The target was the flagellar export protein FliJ from Thiomicrospira.

Target sequence: MSRSKRMQVIADLAEEEMATAHATLKEVTNQRDYVQVQMNDLKQYLNEYVIKLTTSGQQFMPIQLQTTQAFIEKLKTAIENQQEQLDSLEDIVKMAHEQWTEKRVRFNALQKVCQKLQRDERVALDRAEQRLMDDLAAQKFLK

Starting minibinder sequence: MSAKKFREEIRALFKQADETSEALIAALEKELESDDDDDDDDDEFEAILKEKGEANKEQLDKMLKLLRKQLKGSKKKK

Structure prediction before any mutation:
């Protein structure tokens, strides 16, 4: 296997790693977006619920106030848990993006080396062929 | 599974796959540059590629499978 073909194998491996990193980035980004939408829906529901309670003007009976506060606290806890999940996914998206960028830079560098080796080999082959043709022509005029 | 533990497991998978891939490519590049006694260089290059290349591919596939499983495990729908 020629030197340029061996370098192409290395570049192909780097390309595969870049593609895997890109697929990983897409997967975690889709999940992050899904969790973001769910959390936004929960926040909107909580806000609308609180607005309805305050704009109705109803006086709170003791048992209604206790039940409403417990429900609101449960909803706030659910939002906080979802926010922790979202923060974790944001970190993972950032890591995946950095890996994809790093693999892209590495692939581009290896591809440039591979292209240079292919060119050098083509030039060397052309020079060897020219020397052979010159030698054959010279032998034709010598003993 | 907690958000912290999920994040740490995914970070470890990324790091392990990255280390395996860098080691593979560095080994191949080093073999490519040491051309002084090259009768065995092609054999060694191909041996590294076959053994470590397949292991690297398996690690990347495992990472994707585990990632998909973890992401689906956070959903409640069947």
């Amino acid at each position: 296997m020629s030197r340029s073909k061996r370098m192409q194998v290395i570049a192909d491996l780097a390309e595969e790693e870049m593609a895997t990193a890109h697929a990983t980035l897409k997967e975690v980004t889709n999940q992050r977006d899904y969790v973001q939408v769910q959390m936004n829906d929960l926040k909107q529901y909580l806000n609308e619920y609180v607005i309805k309670l305050t704009t109705s003007g109803q006086q709170f009976m003791p048992i209604q106030l206790q039940t409403t506060q417990a429900f609101i606290e449960k909803l706030k806890t659910a939002i906080e848990n979802q926010q922790e999940q979202l923060d974790s996914l944001e970190d993972i998206v950032k890591m995946a993006h950095e890996q994809w960028t790093e693999k892209r830079v590495r692939f581009n560098a290896l591809q440039k080396v591979c292209q240079k080796l292919q060119r050098d080999e083509r030039v060397a082959l052309d020079r060897a062929e020219q020397r052979l043709m010159d030698d054959l022509a010279a032998q034709k005029f010598l003993k | 599974m907690s958000a912290k533990k999920f994040r740490e497991e995914i970070r470890a998978l990324f790091k392990q796959a990255d280390e395996t891939s860098e080691a593979l490519i560095a080994a191949l590049e080093k073999e490519l540059e040491s051309d002084d006694d090259d009768d065995d260089d092609d054999d060694e290059f191909e041996a590294i590629l076959k053994e470590k290349g397949e292991a690297n591919k398996e690690q990347l596939d495992k990472m994707l499978k585990l990632l998909r499983k973890q992401l689906k495990g956070s959903k409640k729908k069947k």

All structures and outcomes described here are model-based predictions, and none has been tested by experiment.

## Step 1: L28M

One would have expected the L28M variant to bind more weakly than the starting design, which was the incumbent, or best design so far. Methionine offered a more flexible hydrophobic side chain in binder helix 1, but neither design could be placed reliably on FliJ, so no contact explained the loss.

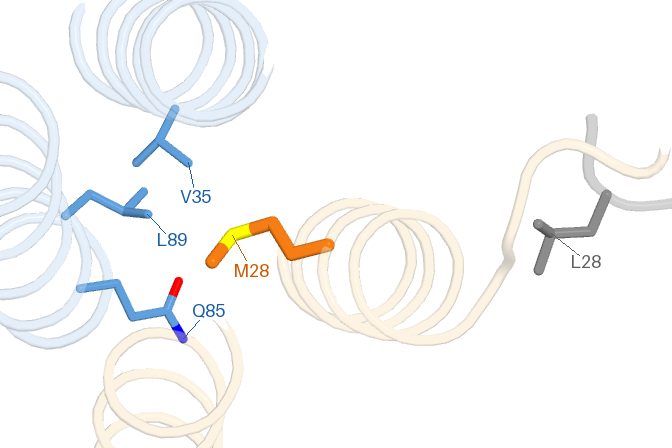
L28M near target V35, Q85 and L89, with the old binder laid onto the new pose, the old side chain gray, the new one orange and target residues blue. Only one of the repeated predictions is pictured each time, with dashes for its possible hydrogen bonds; the text follows the consensus of the predictions, so the two can differ.

## Step 2: E22Q

Bearing the E22Q substitution, the binder was predicted to bind less strongly than the incumbent. Glutamine removed a negative charge from helix 1 with little change in size. The binding geometry remained uncertain, leaving the cause open.

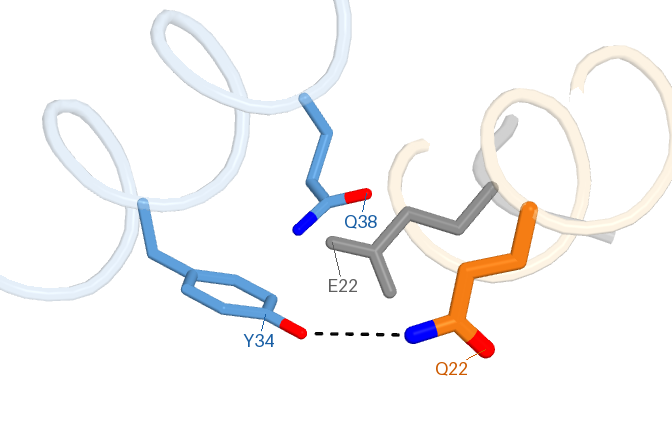
E22Q near target Y34 and Q38, with the old binder laid onto the new pose.

## Step 3: E22L

The E22L variant, set against the incumbent, was modelled as a weaker binder. A hydrophobic replacement for this glutamate thus failed as the polar one had, again without a trustworthy complex to interpret.

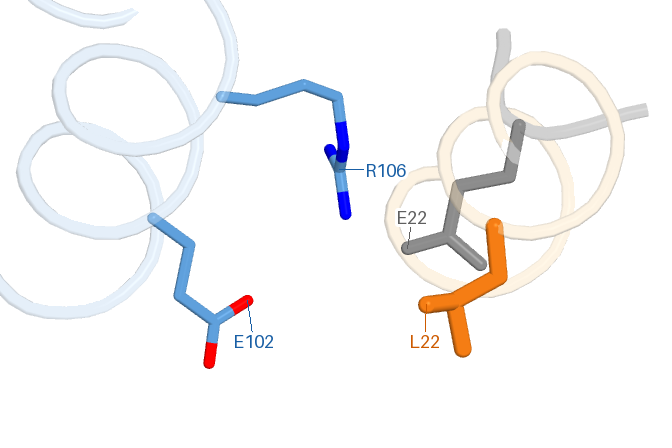
E22L with target E102 and R106.

## Step 4: G53R

One would have expected the G53R variant to bind more tightly than the incumbent, and it was carried forward. The binder now took a defined position, with its new arginine in helix 2 forming a salt bridge to target E16. Glycine had no side chain to offer there. The charge pair probably helped locate the binder, and replacing glycine may also have steadied the helix.

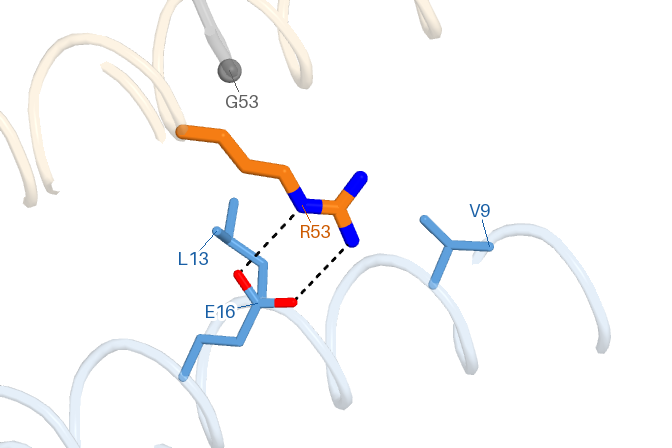
G53R with target V9, L13 and E16.

## Step 5: D18T

With D18T, the binder was predicted to bind far less strongly than the G53R incumbent. Binder D18, in helix 1, had hydrogen-bonded to target Q99 while lying near the like charge of target E102. Threonine removed that possible repulsion, yet the complex became ill defined. The aspartate's polar bonding may have outweighed the repulsion, or the β-branched threonine may have suited the helix poorly.

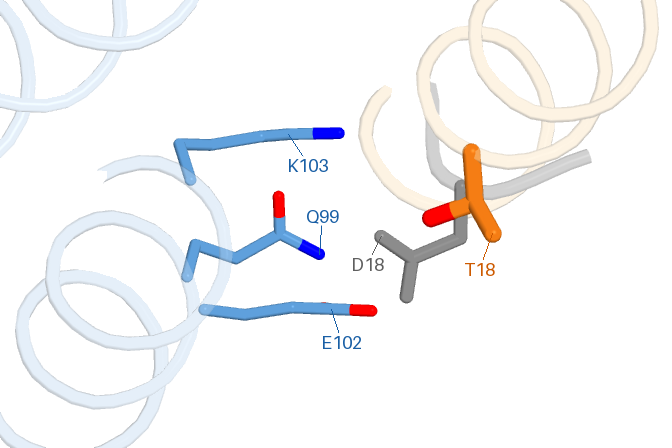
D18T near target Q99, E102 and K103, with the variant laid onto the earlier design's pose.

## Step 6: A3G

Set against the incumbent, the A3G variant was computed to be a weaker binder. Near the start of helix 1, binder A3 had rested against target E84 and Q85 and made a backbone hydrogen bond to target S88. With glycine the placement became unreliable, perhaps because a packing methyl group was lost and the helix end loosened.

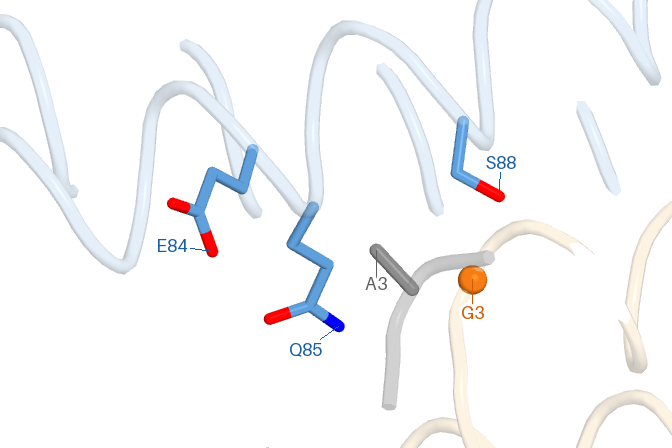
A3G with target E84, Q85 and S88.

## Step 7: F6A

One would have expected much weaker binding from F6A than from the incumbent. Binder F6, in helix 1, had covered target L89 and I92, and the alanine variant had no dependable binding geometry. A methyl group was presumably too small to bury this hydrophobic patch.

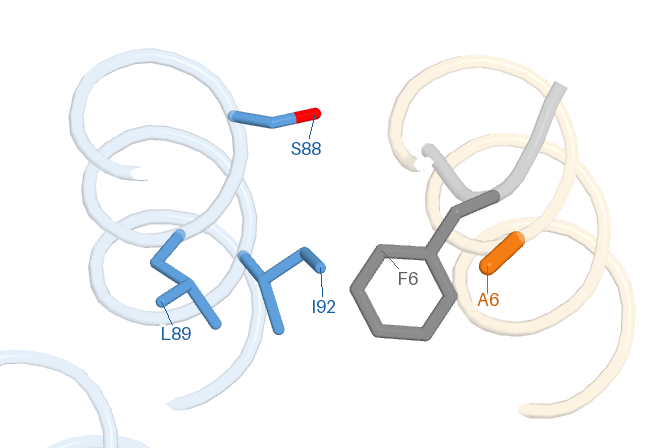
F6A with target S88, L89 and I92.

## Step 8: L67A

Bearing L67A, the binder was predicted to bind far less strongly than the incumbent. Binder L67, in helix 2, had lain against target E27, V28 and Q31, with a backbone hydrogen bond to the last. Shortening it left the binder's position unresolved. Since alanine retains the same backbone groups, lost side-chain packing was the likelier cause.

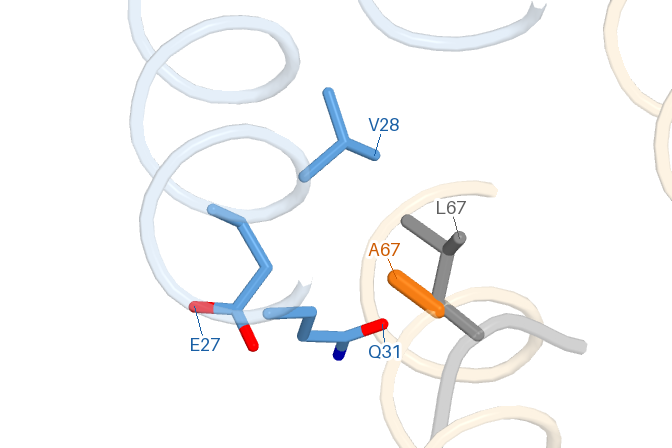
L67A with target E27, V28 and Q31.

## Step 9: I25F

The I25F variant, set against the incumbent, was modelled as a far stronger binder, making I25F/G53R the new incumbent. In helix 1, binder I25 had touched only target R106, whereas phenylalanine also reached target I10, L13 and A14. Elsewhere, binder R53 gained packing against target L13, and binder S21 lost a hydrogen bond to target K103. The larger ring appeared to fill a hydrophobic site beyond isoleucine's reach, more than repaying that lost bond.

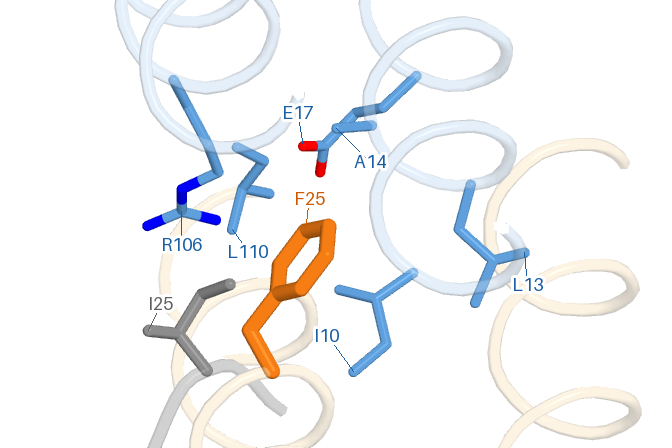
I25F with target I10, L13, A14, E17, R106 and L110.

## Step 10: F14L

One would have expected the F14L variant to bind more weakly than the incumbent. Binder F14, in helix 1, had spanned target T24, M95, A96 and Q99. Leucine kept target M95 and Q99, adding a backbone hydrogen bond to the latter, but lost the other two. Hydrophobicity alone seemed insufficient without the breadth of the ring.

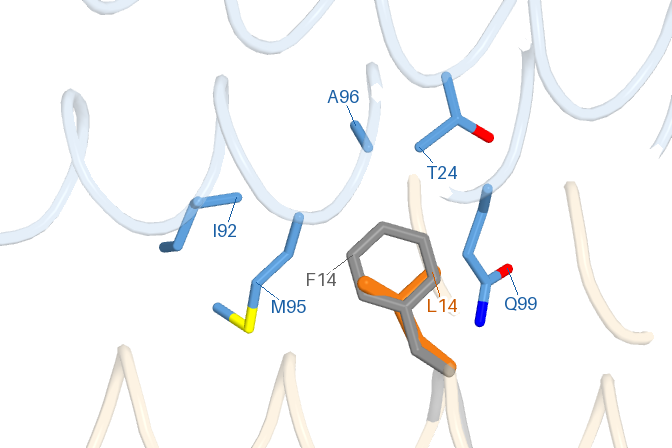
F14L with target T24, I92, M95, A96 and Q99.

## Step 11: S21Q

Carrying S21Q, the binder was computed to bind much less strongly than the incumbent. The serine in helix 1 had hydrogen-bonded to target E17 and R106. Glutamine instead packed against target E17 and K103 and hydrogen-bonded to that lysine. Its new contacts did not compensate, suggesting that a short hydroxyl side chain fitted better among these charged residues.

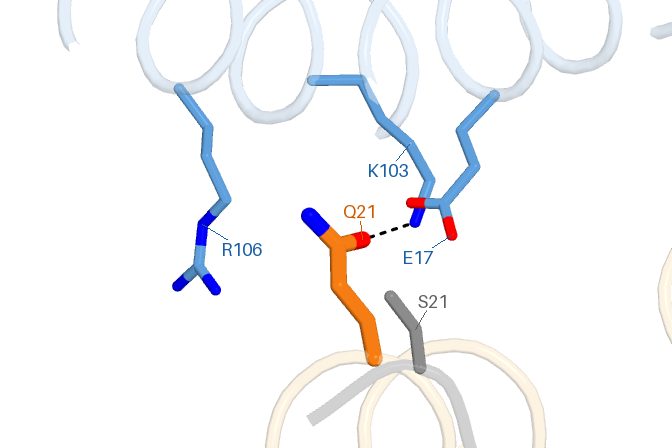
S21Q with target E17, K103 and R106.

## Step 12: R53I

Beside the incumbent, the R53I variant was predicted to be a far weaker binder. Isoleucine still touched target L13 and E16 but could not form the salt bridge. Binder F14, S21 and F25 gained contacts, while binder A3 lost its hold on target E84, Q85 and S88. Arginine had now outperformed both glycine and isoleucine, consistent with a need for positive charge opposite target E16.

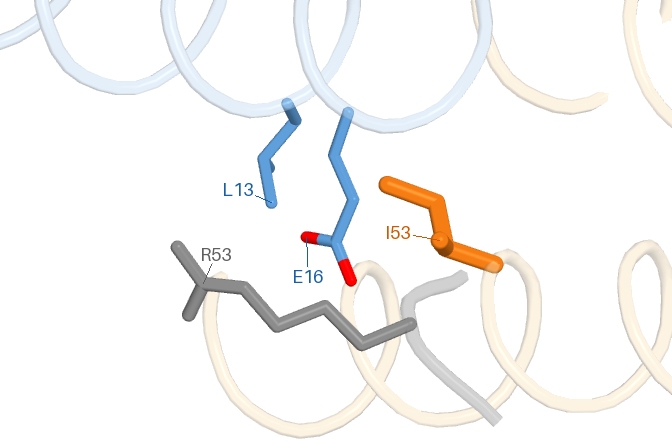
R53I with target L13 and E16.

## Step 13: F14E

One would have expected the F14E variant to bind far more weakly than the incumbent. Without the ring's packing against target T24, M95, A96 and Q99, no convincing complex emerged. Leucine had preserved part of that packing at a smaller cost, whereas glutamate probably added the penalty of burying a charge on a largely nonpolar surface.

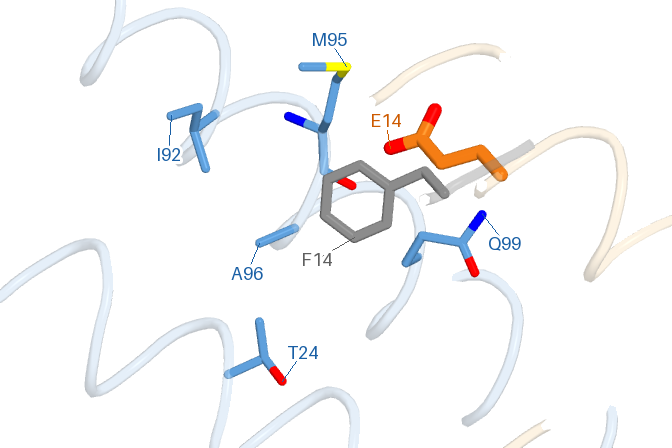
F14E with target T24, I92, M95, A96 and Q99.

## Step 14: L49V

Bearing L49V, the binder was predicted to bind more strongly than the incumbent, and the substitution was kept alongside I25F/G53R. Valine in helix 2 touched target V9 and L13, just as leucine had. Farther along, binder R68 gained a salt bridge to target E27, and binder L67 lost its packing against target Q31. The smaller side chain may have let the helix settle differently, but the local contacts did not explain the gain.

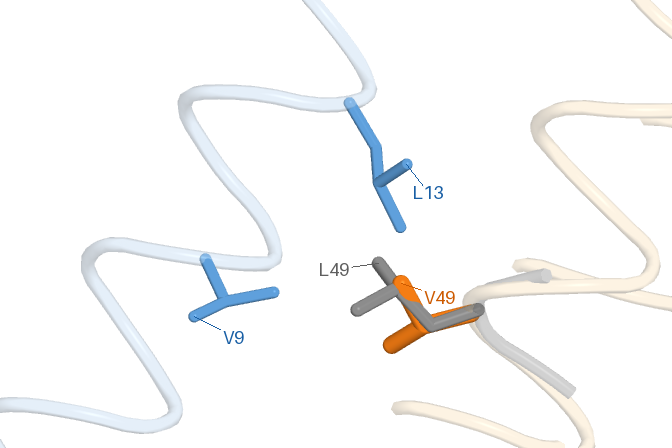
L49V with target V9 and L13.

## Step 15: R68A

The R68A variant was modelled as a roughly equivalent binder to the incumbent, which stayed in place. Binder R68, in helix 2, had packed against target E27 and formed a salt bridge with it, while alanine made no lasting contact. Binder N56 also shifted from target E17 to T20, gaining a hydrogen bond, and binder L32 lost contact with target I10. Either the bridge contributed little or the rearrangement offset its loss.

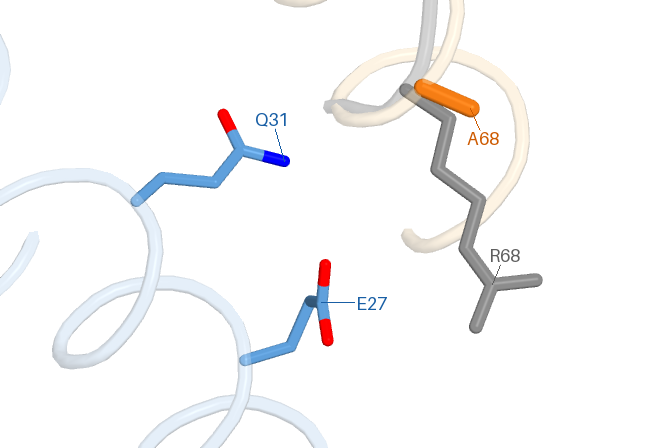
R68A with target E27 and Q31.

## Step 16: L67F

One would have expected the L67F variant to bind about as tightly as the incumbent, and it was not adopted. Phenylalanine kept leucine's contacts and added packing against target T24 and Q31. Binder R7 reached target I92, and binder N56 again moved from target E17 to T20. However, binder F6 lost target L89, and binder R68 lost its salt bridge. The gains and losses apparently cancelled.

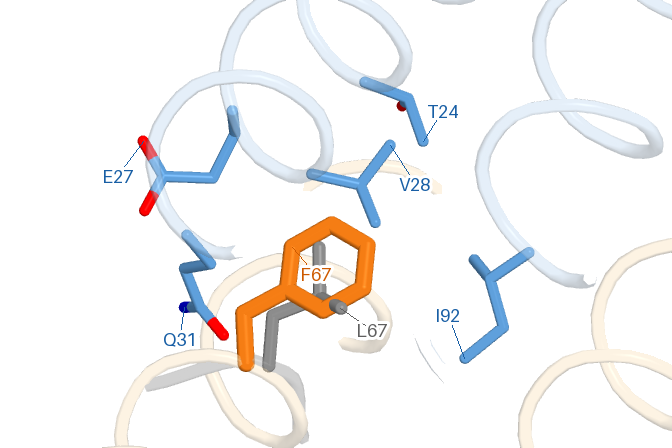
L67F with target T24, E27, V28, Q31 and I92.

## What the predictions favored

The best design overall was I25F/L49V/G53R, predicted to bind far more strongly than the start and to form a well-defined interface.

Final sequence: MSAKKFREEIRALFKQADETSEALFAALEKELESDDDDDDDDDEFEAIVKEKREANKEQLDKMLKLLRKQLKGSKKKK

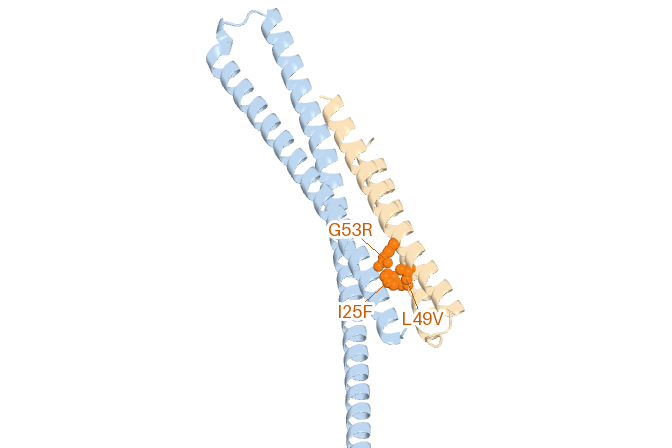
The whole final complex, with the target pale blue, the binder pale orange and the I25F/L49V/G53R side chains as orange spheres.

The predictions favored three aromatic anchors along binder helix 1: F6 against target L89 and I92, F14 against target T24, M95, A96 and Q99, and F25 against target I10, L13, A14 and R106. On binder helix 2, they favored valine over leucine at position 49, facing target V9 and L13, and a large hydrophobic residue at position 67, where leucine and phenylalanine served about equally.

Among the binder's polar residues, they favored R53 opposite target E16, the small S21 between target E17 and R106, and D18, which in the final design bonded to target Q99 and K103. Binder R68 appeared dispensable, so not every salt bridge deserved equal weight.

The binder changes to avoid, by these predictions, were shrinking the aromatic anchors, putting a negative charge at position 14, trimming position 67 to alanine, placing glycine at position 3 or 53, and replacing the well-matched polar side chains at positions 18, 21 and 53.